The target was a HEPN domain-containing protein from Eubacteriales, and the sequence used may be just one domain of it.

Target sequence: MNFDQIYYASGQHKEHFLALVNTKKSNESGYYSAYYILTSSKEIWSLAKKHTQLEEIDFDKILGHGLVSSYKSLVLLAQHLFMASDCFDLDRALESWDQPSYSVALQAIKLRWSLSRDSSEDF

The binder was a nanobody (VHH) of 121 residues, numbered sequentially along its chain rather than by an antibody scheme.

Starting sequence: QVQLQESGGGLEQPGGSLRLSCATSGVLHNLRAVGWYRQAPGKQRELVATFTSGGRIEYADFVEGRFTISRDNAKNTVYLQMNGLRPEDTAVYYCHALRYIARRNEFVDYWGQGTQVTVSS

The two are predicted to dock like this:
């Protein structure tokens, strides 16, 4: 997987995402898609940073901060991709996302799909 | 690998109370679900109460408001407060965790060893 050649919403998005990827111990593909979404904007990352440590992702605490609808839907997508949660609603997300958020969502889905089909690196 | 250890079972009188604890080796909020099942002699194992992702709680109908599930994420421990105990609540109570393995698109169940709850008739 070449993380230098995927879409990023900003230079800071890339920087924060790669920092997380380079420090994690697990190759489980759900971490990549979750980290990608959680670092995708300043608004999300400022809330998620303290709840995304040592391969722990406390989605309940992140979601408890009262995110605006578009960012909340991105975080719910991250949770779904990470643990198959049943809280993500695609119709609600499509109503709330602007083009950059939609692009982030699509890239996160691509990451999860691509990594699930790479050679078997079981955890 | 998620390891689960139950405690708090015992003998109680009808109408009494018990609090079950389940210590987990995994991070609770990384699990798709965590909670309690029970199995009485000669019966199939059945759901009692469970947390799912998003903080949702589900109770079996037979609980009828008598039991309360809770958790302490700092201790990675889930609890079952059992009030209004009845003889039909006699069973082995198992802690259960459900983990999603994204690479394989698979769910894996983990079970504790169980703790006996006996309510005298």
């Amino acid at each position: 997987m070449n993380f230098d050649q995927i879409y990023y919403a900003s230079g800071q998005h890339k920087e924060h995402f790669l920092a997380l990827v380079n420090t994690k111990k697990s190759n489980e593909s759900g971490y990549y898609s979750a980290y990608y979404i959680l670092t995708s904007s300043k608004e999300i990352w400022s809330l998620a940073k303290k709840h995304t440590q040592l391969e722990e992702i406390d989605f309940d605490k992140i979601l408890g901060h009262g995110l605006v609808s578009s960012y909340k839907s991105l975080v719910l997508l991250a949770q779904h991709l990470f643990m198959a949660s049943d809280c993500f609603d695609l119709d609600r997300a499509l109503e709330s996302w602007d083009q950059p958020s939609y692009s982030v969502a699509l890239q996160a889905i691509k990451l999860r799909w691509s990594l699930s089909r790479d050679s078997s690196e079981d955890f | 690998q998620v390891q689960l250890q139950e405690s708090g079972g015992g003998l109680e009188q009808p109408g009494g109370s018990l609090r079950l604890s389940c210590a987990t080796s995994g991070v609770l909020h990384n699990l798709r679900a965590v909670g309690w099942y029970r199995q009485a002699p000669g019966k199939q194992r059945e759901l009692v109460a469970t947390f799912t992702s998003g903080g949702r709680i589900e109770y079996a109908d037979f609980v009828e408001g008598r039991f309360t599930i809770s958790r302490d994420n700092a201790k990675n421990t889930v609890y079952l407060q059992m009030n209004g105990l009845r003889p039909e609540d006699t069973a082995v109570y198992y802690c259960h965790a459900l983990r999603y393995i994204a690479r394989r698109n698979e769910f894996v169940d983990y079970w504790g060893q169980g703790t006996q709850v006996t309510v005298s008739s």

The site spanned helices and loops of the target. It included an acidic stretch from Glu55 to Asp60, a partly hydrophobic segment from Gln79 to Cys87, the residues from Asn27 to Tyr31, and Arg112, Ser116 and Asp118. All structures and binding outcomes described here were computed, and none was measured. The starting design, which served as the first running best, had no reliably predicted position on the target.

The first mutant, R32Y in CDR1, ranked lower than the start. Neither the arginine nor the tyrosine version could be placed with confidence, so there were no contacts to explain the difference. Arg32 stayed.

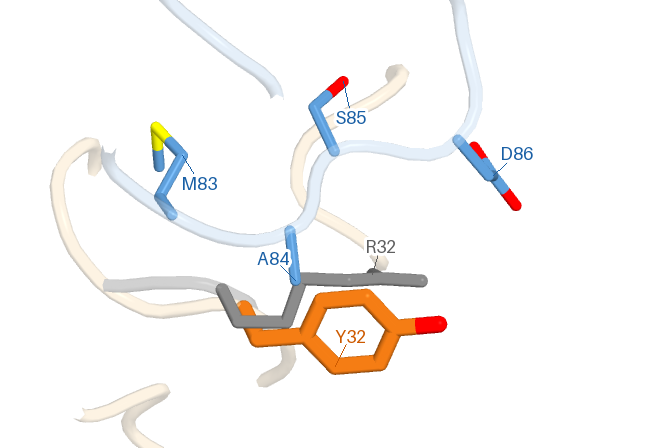
R32Y beside target Met83 to Asp86, with the old side chain in gray, the new one in orange and the target's residues in blue. Only one of the repeated predictions is pictured each time, with dashes for its possible hydrogen bonds; the text follows the consensus of the predictions, so the two can differ.

H29F, also in CDR1, was a better predicted binder and became the running best. The nanobody now took up a well-defined position, with Phe29 lying against target Glu56, Ile57 and Asp58. A nonpolar ring probably suited the isoleucine and the carbon portions of its acidic neighbors better than the more polar histidine had.

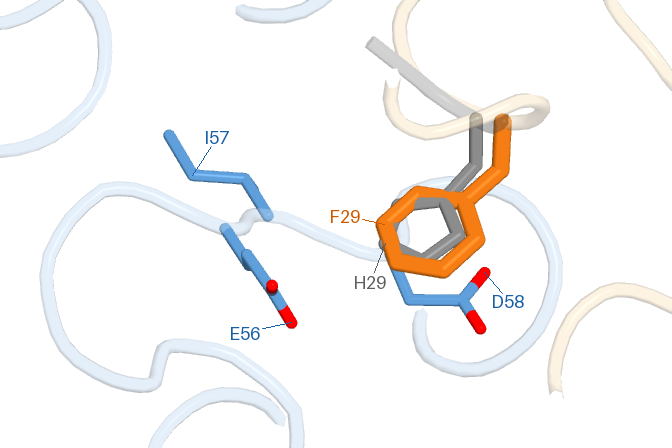
H29F with target Glu56, Ile57 and Asp58.

The double mutant N30Y+S53G came out behind in the prediction and was dropped. Binder Asn30 had hydrogen-bonded to the backbone of target Ile57 and rested on Phe82. Ser53, in CDR2, had touched target Ser85 and hydrogen-bonded to both the backbone and side chain of Asp86. With both replaced, the complex could no longer be modelled confidently, and either substitution might have been responsible.

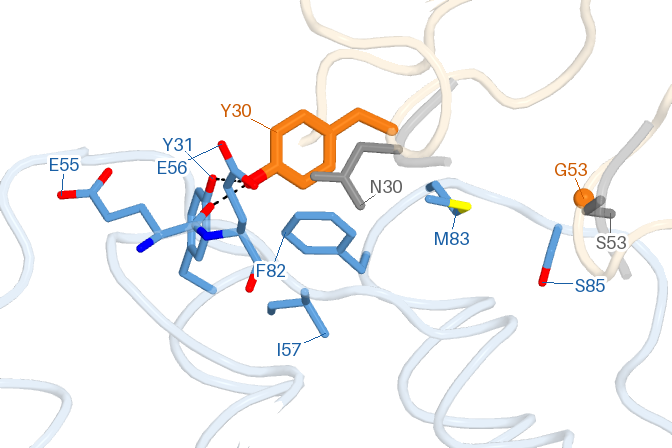
N30Y+S53G with target residues including Ile57, Phe82 and Ser85.

In CDR3, Y100F was predicted to improve binding and was carried forward. Both rings sat against target Met83, Ala84 and Arg112. Removing the hydroxyl cost a hydrogen bond to Arg112, but binder Asn105 formed one with that arginine instead. This suggested that the ring mattered more than its polar tip.

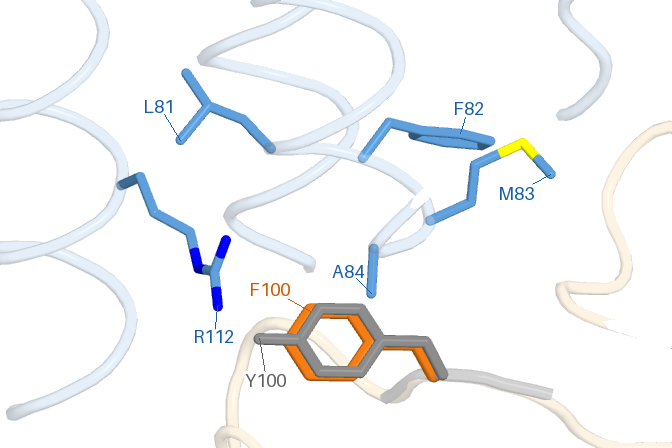
Y100F with target Leu81 to Ala84 and Arg112.

Next door, I101Y ranked higher and joined the running best. Isoleucine and tyrosine alike only grazed target Glu28, so direct contact did not explain the gain. The backbone of binder Arg103 did acquire a hydrogen bond to target Ser29, hinting at an indirect effect on how CDR3 sat.

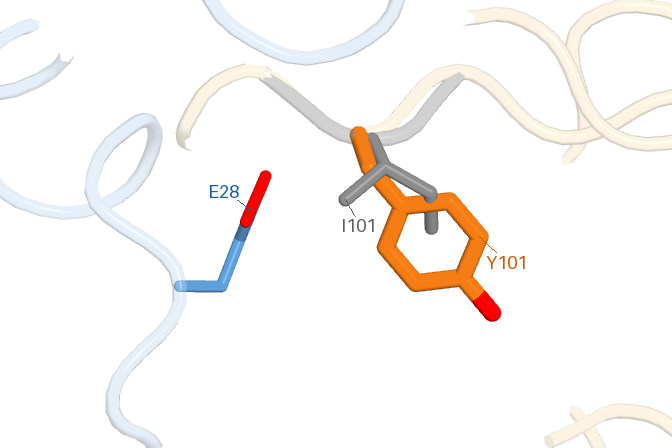
I101Y beside target Glu28.

A102L was predicted to be very harmful, and the alanine was kept. Ala102 had nestled against target Arg112 while its backbone hydrogen-bonded to Glu28 and Ser116. With leucine, no dependable binding position remained. A backbone held so close to the target probably left little room for a larger side chain.

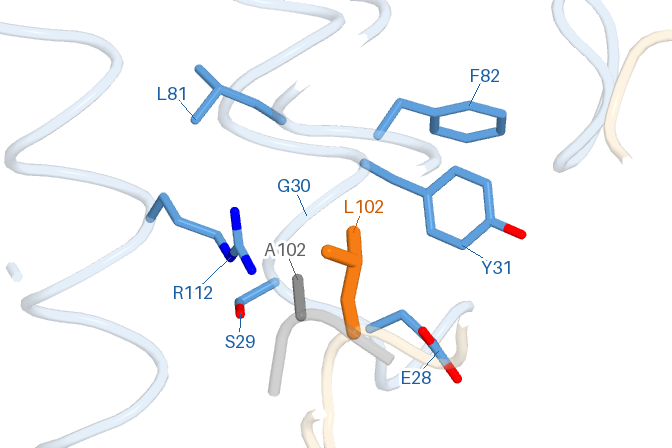
A102L with target Glu28 to Tyr31, Leu81, Phe82 and Arg112.

The mutant N30K was a poorer predicted binder and was set aside. Lysine gave up the asparagine's hydrogen bond to target Ile57, formed a salt bridge with Glu28, and lay against Tyr31 and Phe82. Binder Arg99 also paired with Glu28, and Phe29 reached target Phe82. However, binder Val27 lost target Glu56, Phe29 lost Asp58, and Ala102 lost its backbone bond to Glu28. The new charge pairs apparently did not make up for these disturbances.

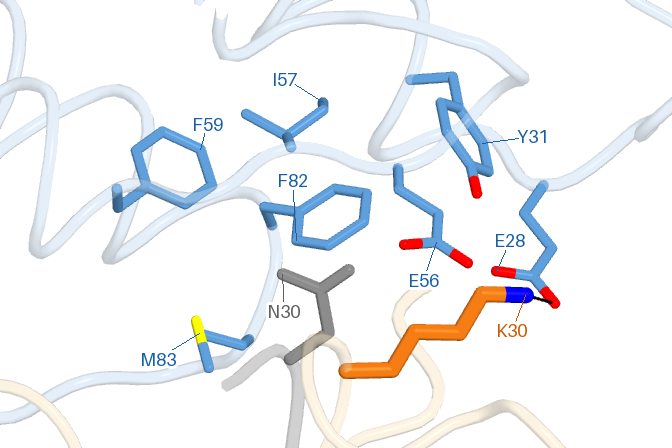
N30K with target residues including Glu28, Tyr31, Ile57 and Phe82.

V27Y, in CDR1, ranked lower, so Val27 remained. Tyrosine leaned on target Glu56 just as valine had, while binder Asn30 lost its hydrogen bond to the Ile57 backbone. The added bulk may have nudged the loop without winning a new partner.

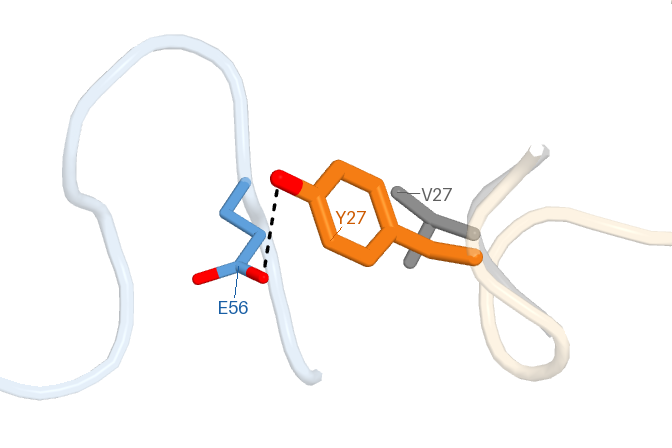
V27Y beside target Glu56.

S53T, in CDR2, left the prediction essentially unchanged and was not adopted on its own. Threonine retained a hydroxyl and reproduced the serine's contacts with target Ser85 and Asp86, although binder Arg32 no longer pressed on Ala84. The extra methyl group seemed to be tolerated.

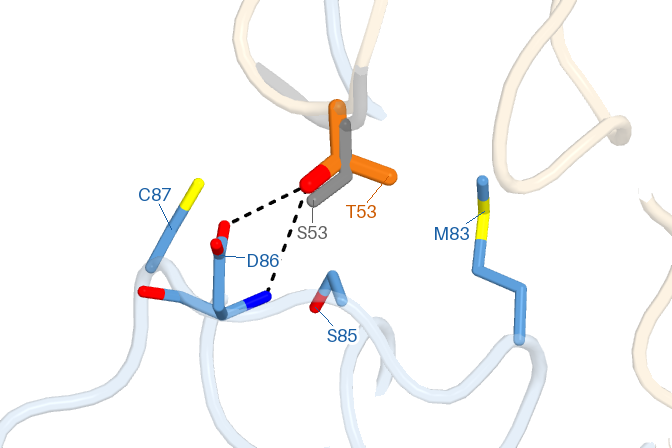
S53T with target Met83, Ser85, Asp86 and Cys87.

R56L, in the same loop, was predicted to impair binding and was discarded. Arginine had formed a salt bridge with target Asp86, whereas leucine made no lasting contact. Losing a long, positively charged partner for that carboxylate was the likely cause.

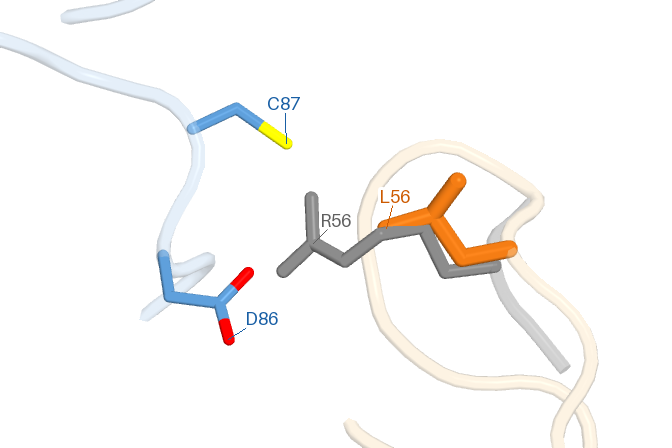
R56L with target Asp86 and Cys87.

N30M+S53T came out ahead in the prediction, and both substitutions entered the running best. Met30 traded the hydrogen bond to target Ile57 for contact with Glu56 while still resting on Phe82, which binder Phe100 now reached too. Thr53 kept Ser85 and the bond to the Asp86 side chain, but lost the backbone bond, and binder Arg32 again came off Ala84. Since S53T alone had been neutral, methionine was the likelier source of the gain, though it was never tested singly. Flexible and uncharged, it may have fitted beside Phe82 with less disruption than lysine.

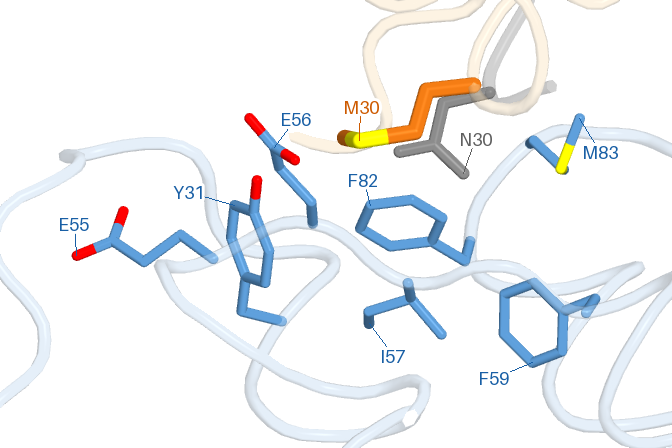
N30M with target residues including Glu56, Ile57 and Phe82.

F29W ranked far lower, and Phe29 stayed. Of the phenylalanine's partners, target Glu56, Ile57 and Asp58, tryptophan held only Asp58. Binder Phe100 also slipped off target Phe82. Aromatic character was evidently not enough, and the double ring was probably too large to sit the same way.

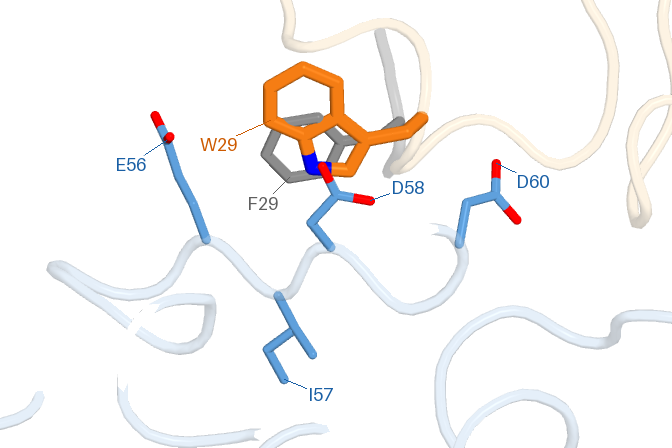
F29W with target Glu56, Ile57, Asp58 and Asp60.

With G54T in CDR2, the design became a much poorer predicted binder, so the glycine was retained. Gly54 had only brushed target Asp60, Gln79 and Cys87. Threonine settled against Cys87, while binder Arg32 gained contact with target Ala84 and Tyr101 with Glu28. These added contacts did not explain the drop. The loop may have needed glycine's small size or backbone freedom.

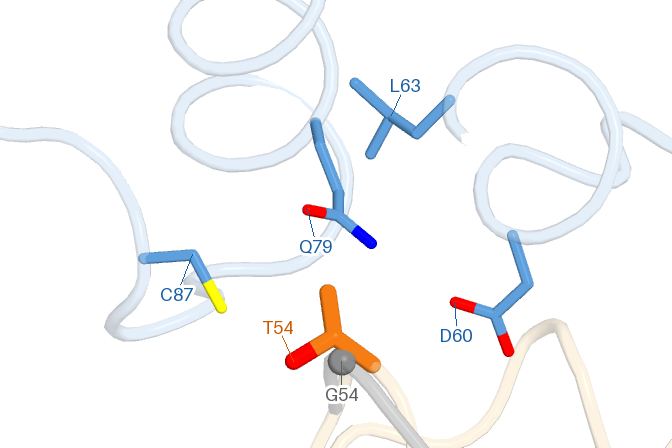
G54T with target Asp60, Leu63, Gln79 and Cys87.

F29N+A102F was predicted to impair binding severely and was not kept. It removed the ring lying on target Glu56 to Asp58 and put a bulky one where alanine had met Glu28 and Arg112. No reliable placement survived. The effects could not be separated, although the result agreed with the earlier response to leucine at position 102.

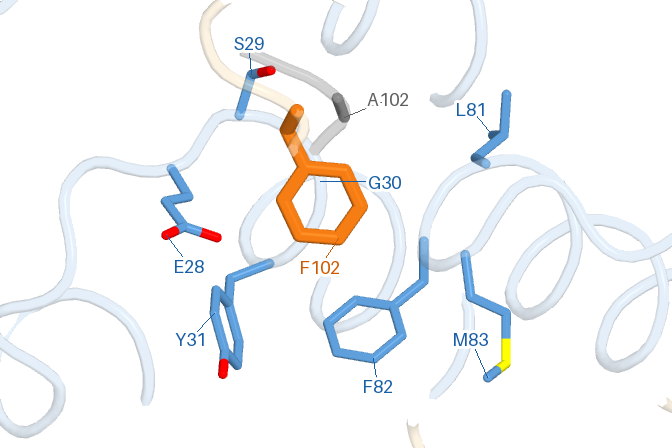
A102F with target Glu28 to Tyr31 and Leu81 to Met83.

G55H+R103D ranked about level with the running best, which stayed as it was. In CDR2, His55 rested on target Asp60, which glycine had scarcely reached. In CDR3, Asp103 touched Ser29 but lost the arginine's contacts with Asn27 and its backbone bonds to Glu28 and Ser29. Binder Met30 added target Tyr31 and Ile57, while Ala102 gained contact with Gly30 and lost its bond to Glu28. Gains and losses may have cancelled, so neither substitution could be called harmless alone.

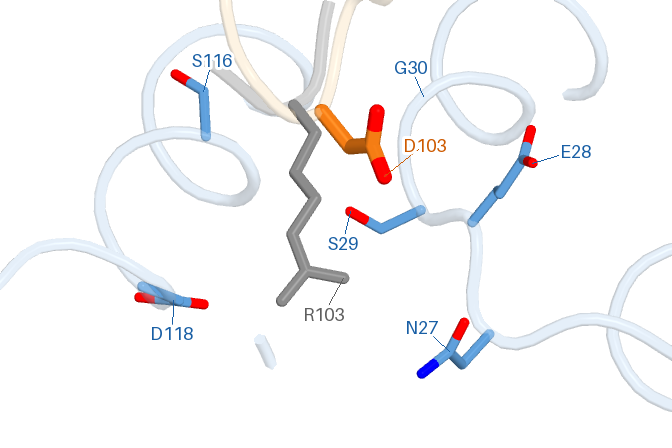
R103D with target Asn27 to Gly30, Ser116 and Asp118.

G54D+R56N came out behind in the prediction and was dropped. Asp54 lay against target Cys87, as threonine had, and Asn56 found no steady partner in place of the salt bridge to Asp86. Other single substitutions at both positions had already ranked lower, so either could have contributed here.

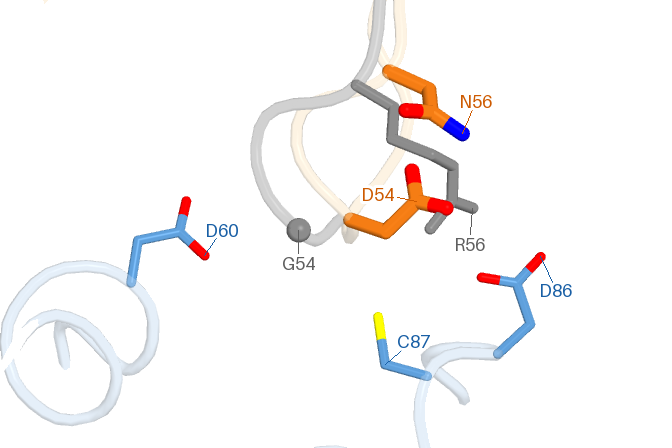
G54D+R56N with target Asp60, Asp86 and Cys87.

The best design overall was the one reached with N30M+S53T, carrying H29F+N30M+S53T+Y100F+I101Y relative to the start. It was a far better predicted binder than the starting nanobody, with a confidently modelled interface.

Final sequence: QVQLQESGGGLEQPGGSLRLSCATSGVLFMLRAVGWYRQAPGKQRELVATFTTGGRIEYADFVEGRFTISRDNAKNTVYLQMNGLRPEDTAVYYCHALRFYARRNEFVDYWGQGTQVTVSS

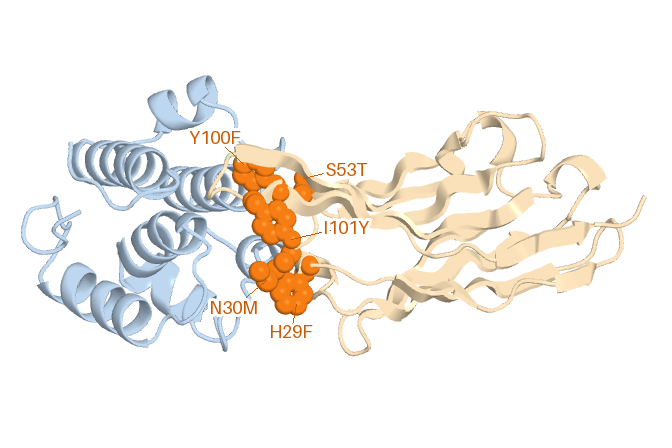
The whole final complex, with the target in pale blue, the binder in pale orange and the side chains that differ from the start as orange spheres.

For this target, the predictions favored nonpolar side chains of closely matched size. Binder Phe29 covered target Glu56 to Asp58, with Val27 alongside on Glu56, and a flexible Met30 spanned Glu56 and Phe82. Phe100 lay on target Phe82 to Ala84 and Arg112, with Phe107 also on Ala84. Tyrosine was preferred to isoleucine at 101 despite making little contact.

Polar contacts surrounded this packing. Target Asp86 was met by binder Arg32, Arg56 and a small hydroxyl side chain at 53, where serine and threonine performed alike. Framework Arg71 paired with target Asp60 and Asn105 bonded to Arg112, though neither was varied. The CDR3 backbone at 102 and 103 hydrogen-bonded to target Glu28 and Ser29.

The predictions favored keeping glycine at 54, alanine at 102 and the arginines at 32 and 56. They argued against tyrosine at 27, tryptophan at 29 and lysine at 30, and showed that extra contacts alone did not guarantee a better predicted binder.